Changes to a minibinder against a halobacterial DUF86 protein

A histidine sat in a loop at the target site, among helices bearing aromatic, aliphatic and charged side chains. The target was a DUF86 domain-containing protein from Halobacteria, and the binder was a 94-residue minibinder. Nothing here was measured: every structure and every outcome was a prediction.

Target sequence: MQQNDSNNTFKDEYDGSIAEKRLIVSDPNRINKNLAEGNIDIALLLTATKTEAILRNKLIQYFEIHTRAFSEVCGNKTLGWYIDKCNEKEIIDKQHREAFDDLKQKRNLLTHEYGYITQLQQNEEEMEEVKNIIEDCCDWFDSIHQHE

Starting binder sequence: MKLFDLAKKFSPKEKRRLKKYVELLFDVYGLDESSNSEELFEAFVSMLAKHVPEEDEEEIVEEIKEFLDDYDGNINVDSFAPAFRVLIRYFRRQ

Computed backbone of the complex, before any changes:
């Protein structure tokens, strides 16, 4: 529940459909379910999608703009762009910026590097790092919910 | 036209919203990173005072106000940019 003036979830009175889709895809229960089932690739992608959606909604609040108008202007922007702008506007701090940059890097490896899934399953250090990134992001998701 | 007289045509709320819209456009197009919203708003008001003929002044102010009121839901990048380009065009006239 959110609205209009806060995120998220979704909220914008004139474009609830887009926000609702992003919330459904990014449900934290789906992230945890995929972690428990060993689907680290799906958990990582869902985490990146949810992080981007939250950062997007925080920029919508910063600019005091409705979601649909923001989508018209920023529809082609990337997770990296959202991280950069949220950091510039001091919406996120340096530690979160670094965590989200790590998230972006792992998601990019997953989508662009042949065999990364195999490497991930065979390298305990890399697997633990990815799990820690996902868990840190989920902790951030929870902290935002408690303060809204 | 005096800068002070032109600035009076916008309410405090309208000035704040215009500054935020300009900031968003600069972020989207990667414009001057050193500028802040207040500097951008002051530059636009100063530009209008220098370059807008007195007879066009009300039309420009109304376009900006209508843009701010129409911003929700019906504005795409091309629609958003025409009001901004009107201001930039007058800024660059000599």
């Amino acid at each position: 529940m959110q609205q209009n003036d806060s995120n998220n979830t979704f909220k914008d009175e004139y474009d609830g459909s887009i926000a609702e889709k992003r919330l459904i895809v990014s449900d934290p229960n789906r992230i945890n379910k995929n972690l428990a089932e060993g689907n680290i690739d799906i958990a990582l992608l869902l985490t990146a999608t949810k992080t981007e959606a939250i950062l997007r909604n925080k920029l919508i609040q910063y600019f005091e703009i409705h979601t649909r108008a923001f989508s018209e202007v920023c529809g082609n922007k990337t997770l990296g762009w959202y991280i950069d702008k949220c950091n510039e506007k001091e919406i996120i701090d340096k530690q979160h910026r670094e965590a989200f940059d790590d998230l972006k890097q792992k998601r990019n490896l997953l989508t662009h590097e042949y065999g990364y899934i195999t490497q991930l399953q065979q390298n305990e250090e890399e697997m633990e790092e990815v799990k820690n990134i996902i868990e840190d992001c989920c902790d951030w998701f929870d902290s935002i919910h408690q303060h809204e | 036209m005096k800068l002070f007289d032109l600035a009076k045509k916008f309410s405090p709320k309208e000035k704040r919203r215009l500054k935020k819209y300009v900031e968003l456009l600069f972020d989207v197009y990667g414009l001057d990173e050193s500028s802040n919203s207040e500097e951008l708003f002051e530059a636009f008001v100063s530009m209008l005072a220098k370059h807008v003929p007195e007879e066009d002044e009300e039309e420009i102010v109304e376009e900006i106000k209508e843009f701010l009121d129409d911003y929700d839901g019906n504005i795409n990048v091309d629609s958003f940019a025409p009001a901004f380009r009107v201001l930039i065009r007058y800024f660059r006239r000599q």

At each step, a script changed the baseline, meaning the best design so far, and the variant was compared with it. The starting design could not be placed reliably on the target.

Step 1 made the change L24->M in the binder's second helix, where the leucine had no established contacts. The variant ranked lower and was dropped. Methionine kept the position hydrophobic while adding flexibility, but the binder's placement remained uncertain, so no contact could explain the result.

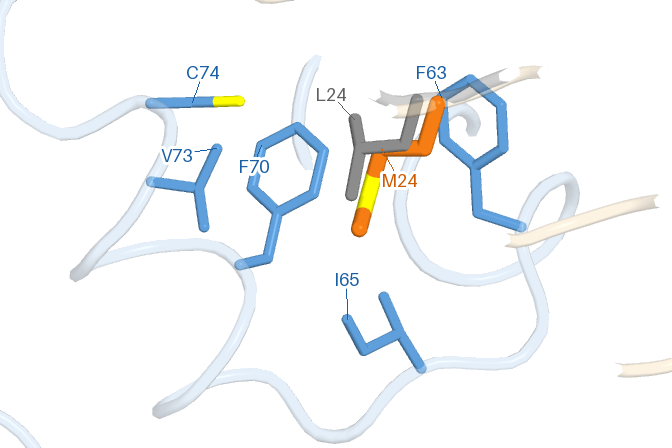
Binder change L24->M near target F63, F70 and V73, with the old side chain in gray, the new one in orange and target residues in blue. In every panel, a dashed line is a polar contact in that particular model; the discussion ignores those that don't recur across predictions.

Step 2 tried E23->S in the same helix, at a glutamate whose partners were likewise unknown. The calculation disfavored it, and E23 stayed. Serine removed a negative charge and shortened the side chain, but there was still no dependable complex in which to trace the effect.

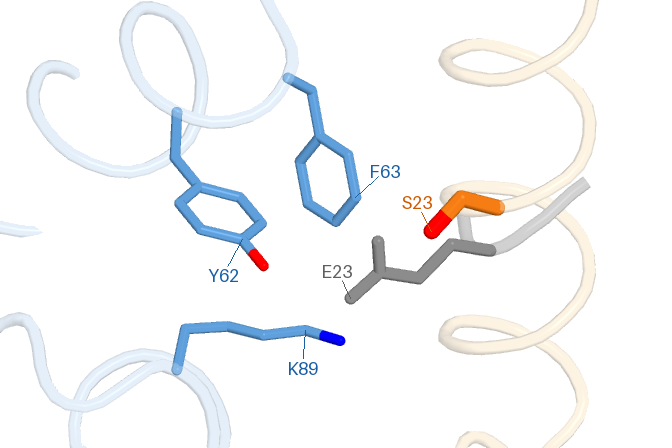
Binder change E23->S, shown with target Y62, F63 and K89.

Step 3 returned to the leucine, still without known partners, with L24->V. Computed binding went down, and leucine was retained. This variant also lacked a reliable placement. Since both a longer and a shorter hydrophobic residue fared worse, leucine's particular shape may have mattered.

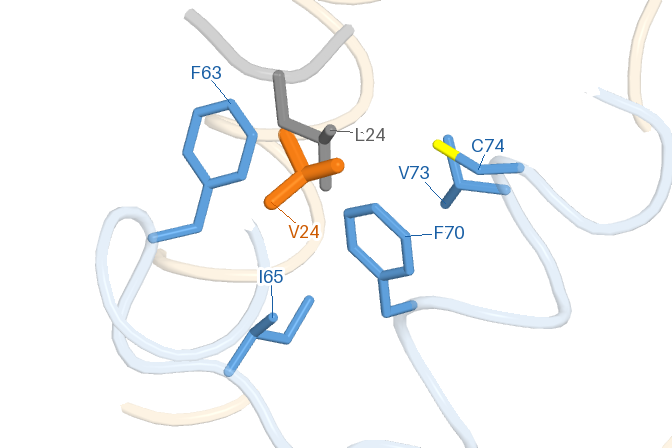
Binder change L24->V, shown with target F63, F70 and V73.

Step 4 tested D27->E, further along the second helix, where no contacts could be assigned to the aspartate. By the model, the variant was less likely to bind, so the starting design remained the baseline. Glutamate offered the same charge with more reach, but the complex stayed ill defined and the cause unclear.

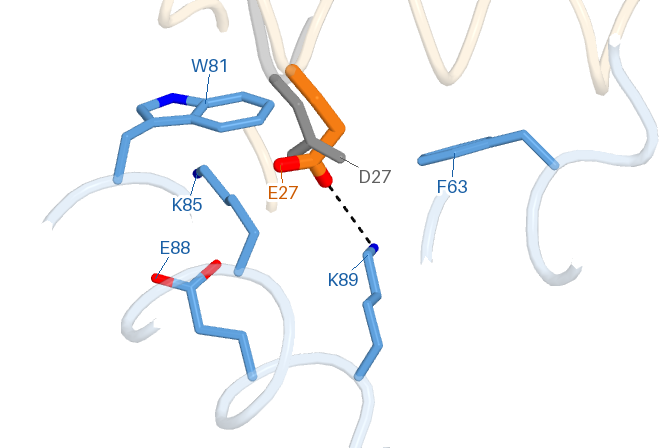
Binder change D27->E, shown with target K85, E88 and K89.

Step 5 moved to the binder's fifth helix with Y90->D, replacing a tyrosine that had no defined contacts. The variant ranked far higher and became the baseline. The binder now took a well-defined position, in which D90 rested against target H66 and A69 and hydrogen-bonded to both the side chain and the backbone of H66. A short carboxylate is a good hydrogen-bond acceptor, and it probably suited this histidine loop better than a bulky aromatic ring did.

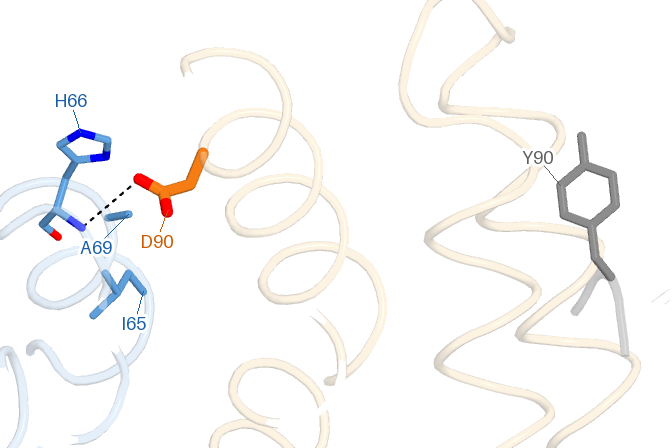
Binder change Y90->D in an overlay of the two designs, with target I65, H66 and A69.

Step 6 introduced K15->Q in the second helix, at a lysine with no consistent target contact. It was disfavored by the calculation and set aside. Glutamine found no lasting partner either, so the contacts did not account for the cost of removing this positive charge.

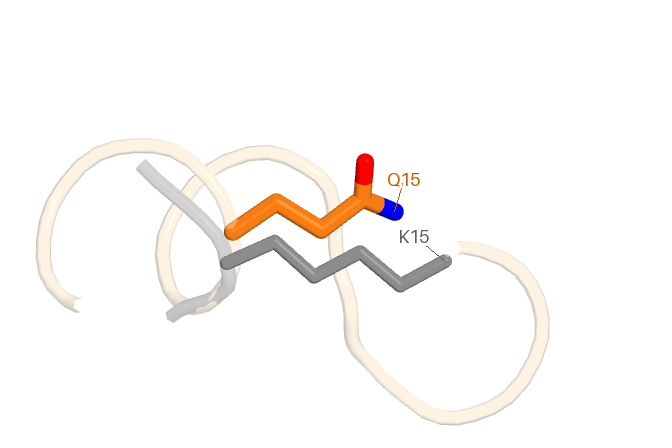
Binder change K15->Q, with no target residue near enough to draw.

Step 7 combined R17->D + D90->T. Binder R17, in the second helix, had only grazed target E64, while D90 had hydrogen-bonded to target H66 and lain against it and A69. Computed binding fell sharply, and neither change was kept. The binder could no longer be placed with confidence. Threonine may have failed to replace aspartate at the histidine, and an acid at position 17 may have repelled target E64, but the two effects could not be separated.

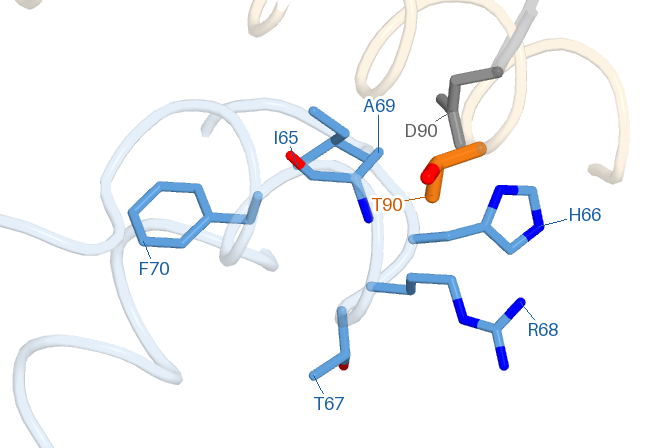
Binder change D90->T in an overlay of the two designs, with target I65, H66 and A69.

Step 8 paired E33->K + S79->E, in a binder loop and the fifth helix respectively. Neither original residue had touched the target consistently. The calculation favored the pair, and both changes entered the baseline. The new residues made no stable target contacts either. Elsewhere, binder D32 came near the like-charged target E88, and binder D90 lost its hydrogen bond to the backbone of target H66. Those shifts did not explain the gain. An effect within the binder was possible, though neither change could be credited alone.

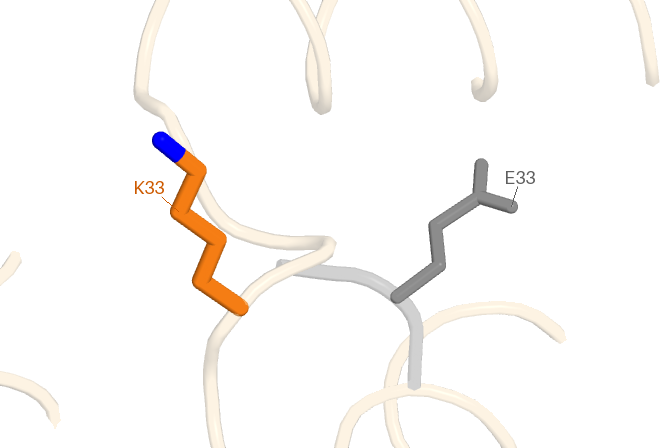
Binder change E33->K in an overlay of the two designs, with no target residue in drawing range.

Step 9 made A83->I + D90->N, both in the fifth helix. Binder A83 had rested on target V73, and D90 had touched target A69 and H66, hydrogen-bonding to the latter. This variant ranked far lower and was discarded. I83 still met V73, but N90 kept only the contact with A69. Asparagine is close to aspartate in size, so the loss of H66 suggested a need for the carboxylate itself. The bulkier isoleucine could also have disturbed the helix's fit.

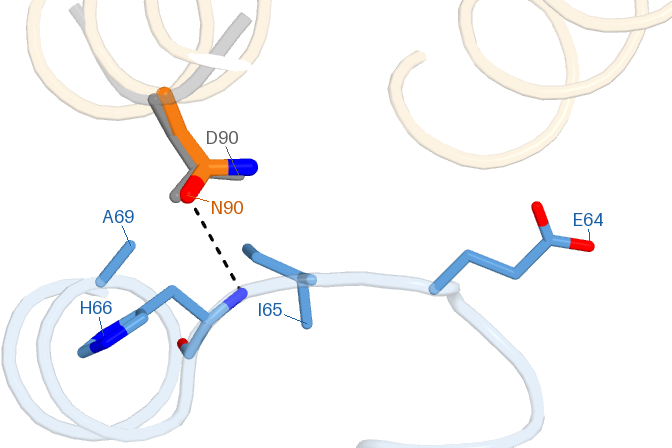
Binder change D90->N, shown with target I65, H66 and A69.

Step 10 tried P82->R, at a fifth-helix proline that had no persistent contact with the target. Computed binding went up, and R82 was carried forward. Arginine had no persistent target partner either, leaving the gain unexplained by contacts. Proline lacks the backbone hydrogen used in helical hydrogen bonds, so replacing it may have steadied the helix.

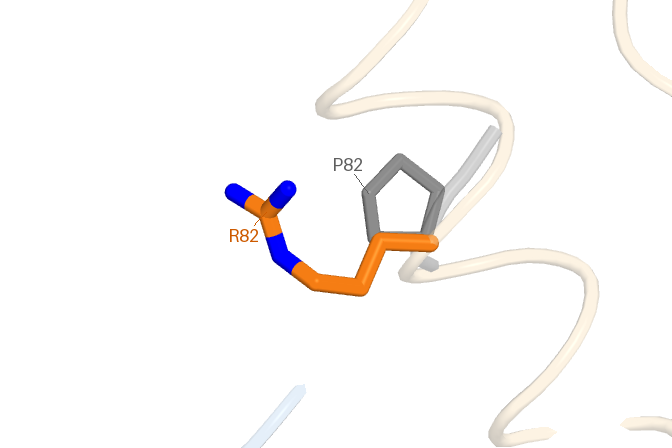
Binder change P82->R, with no target residue close enough to show.

Step 11 tested D27->W. Binder D27 had lain against target K85 and formed salt bridges with K85 and K89, although it was also near the acidic target E88. The model judged the variant less likely to bind, and aspartate stayed. Tryptophan spread across target L59, F63, K85, E88 and K89, and binder K20 gained a salt bridge to target E64. However, the salt bridges from position 27 disappeared, binder E23 lost its hydrogen bond and packing with target Y62, and binder V28 came off target W81. Broader coverage apparently did not repay those losses. Because glutamate had also ranked lower here, albeit on the starting design, short length may have mattered along with charge.

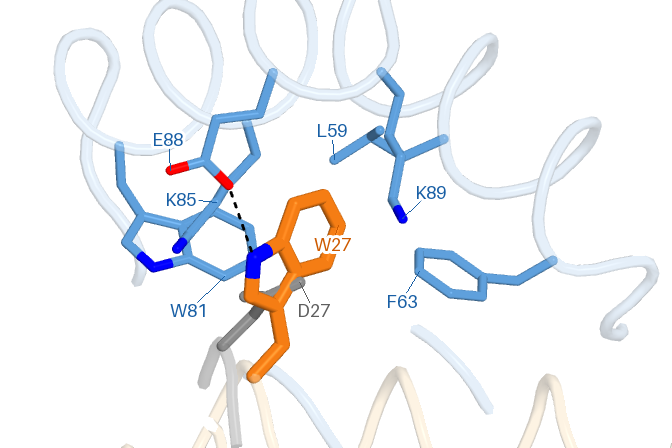
Binder change D27->W, shown with target L59, F63, W81, K85, E88 and K89.

Step 12 made E55->D, at a binder loop residue without a regular target partner. The ranking was essentially unchanged, and the baseline kept E55. Aspartate had no regular partner either, though binder K20 picked up packing against target Y62. Shortening an acid outside the interface seemed to matter little.

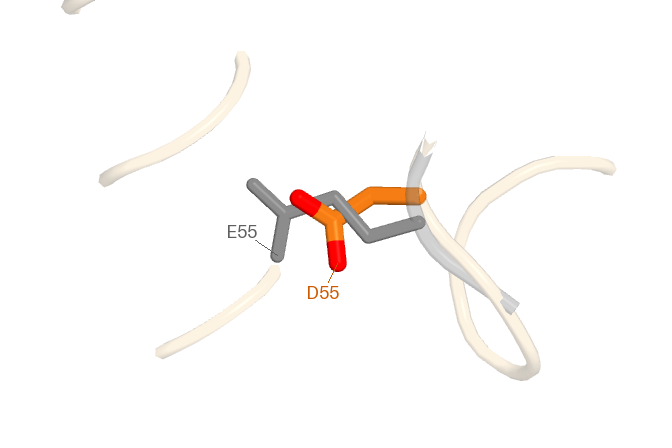
Binder change E55->D, with no target residue near enough to appear.

Step 13 introduced K8->S in the binder's first helix, where the lysine had made no sustained target contact. Computed binding stayed about level, and the change was not adopted. Serine did not engage the target either, which probably explained the indifference.

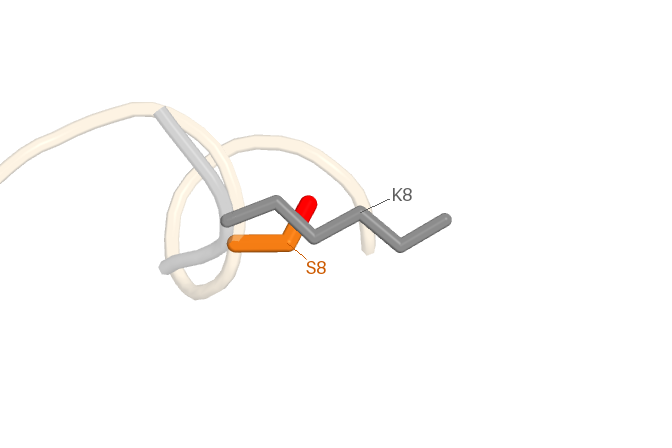
Binder change K8->S, with no target residue within drawing distance.

Step 14 combined Y21->F + E38->K. Binder Y21, in the second helix, had leaned on target I65, while E38, in the third, had no stable target contact. The calculation strongly disfavored the pair, and the baseline stood. F21 still touched I65 and K38 found no partner, but the binder shifted on the target. Binder R17 gained a hydrogen bond to the backbone of target E64. Target V73 now met binder V28 and lost binder A83, while target E72 met binder R82 and lost binder V86. Binder D32 also moved away from target E88. The missing hydroxyl, the reversed charge or both may have produced a poorer seating.

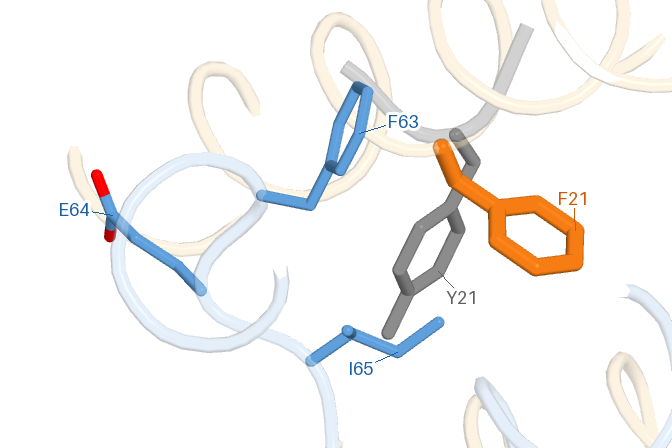
Binder change Y21->F, shown with target F63, E64 and I65.

Step 15 paired K20->V + D90->L. Binder K20, in the second helix, had lain along target F63 and hydrogen-bonded to the backbone of target Y62. Binder D90 had kept its hydrogen bond to target H66 and its packing with H66 and A69. By the model, the variant was far less likely to bind, and it was dropped. V20 retained only F63, while L90 touched target I65 instead of the histidine. Binder R93 and Q94 also stopped packing against H66, and binder R16 lost its salt bridge to target E64. New salt bridges, from binder D32 to target K85 and from binder K33 to target E88, evidently did not compensate. Neither hydrophobic side chain could form hydrogen bonds, which plausibly loosened the hold on the target loop, although their separate shares were unknown.

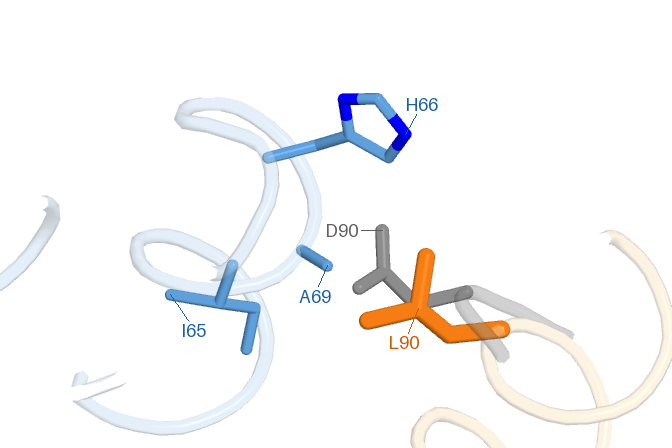
Binder change D90->L, shown with target I65, H66 and A69.

The best design was the baseline reached at step 10, carrying E33->K + S79->E + P82->R + Y90->D. It ranked far higher than the start, and its interface was predicted with confidence.

Final binder sequence: MKLFDLAKKFSPKEKRRLKKYVELLFDVYGLDKSSNSEELFEAFVSMLAKHVPEEDEEEIVEEIKEFLDDYDGNINVDEFARAFRVLIRDFRRQ

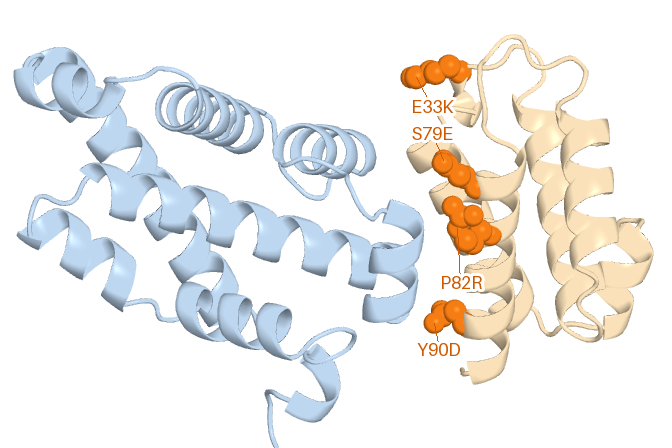
The whole final complex, with the target in pale blue, the binder in pale orange and the side chains that differ from the start as orange spheres.

The predictions favored, above all, aspartate at binder position 90 facing target H66, which binder R93 and Q94 also hydrogen-bonded. Tyrosine ranked far lower there, as did threonine, asparagine and leucine, though those three each came with a second change. Hydrophobic packing accompanied this polar anchor. Binder L24, preferred to methionine and valine in the starting design, met target F63, F70 and V73. Binder A83, V86 and L87 gathered around target V73, binder Y21 met target I65, and binder V28 met target K77 and W81.

Around that patch, the favored design matched charges: binder R16 with target E64, binder E23 with target K89, and the short acid D27 with target K85 and K89. Binder K20 and E23 also hydrogen-bonded to target Y62. Outside the interface, the calculation preferred binder K15, R82 and the pair K33 and E79, for reasons the contacts did not reveal. The predictions argued against trading polar partners for hydrophobic side chains, even when these covered more of the target, and against the pair Y21->F + E38->K, which shifted the binder's seating.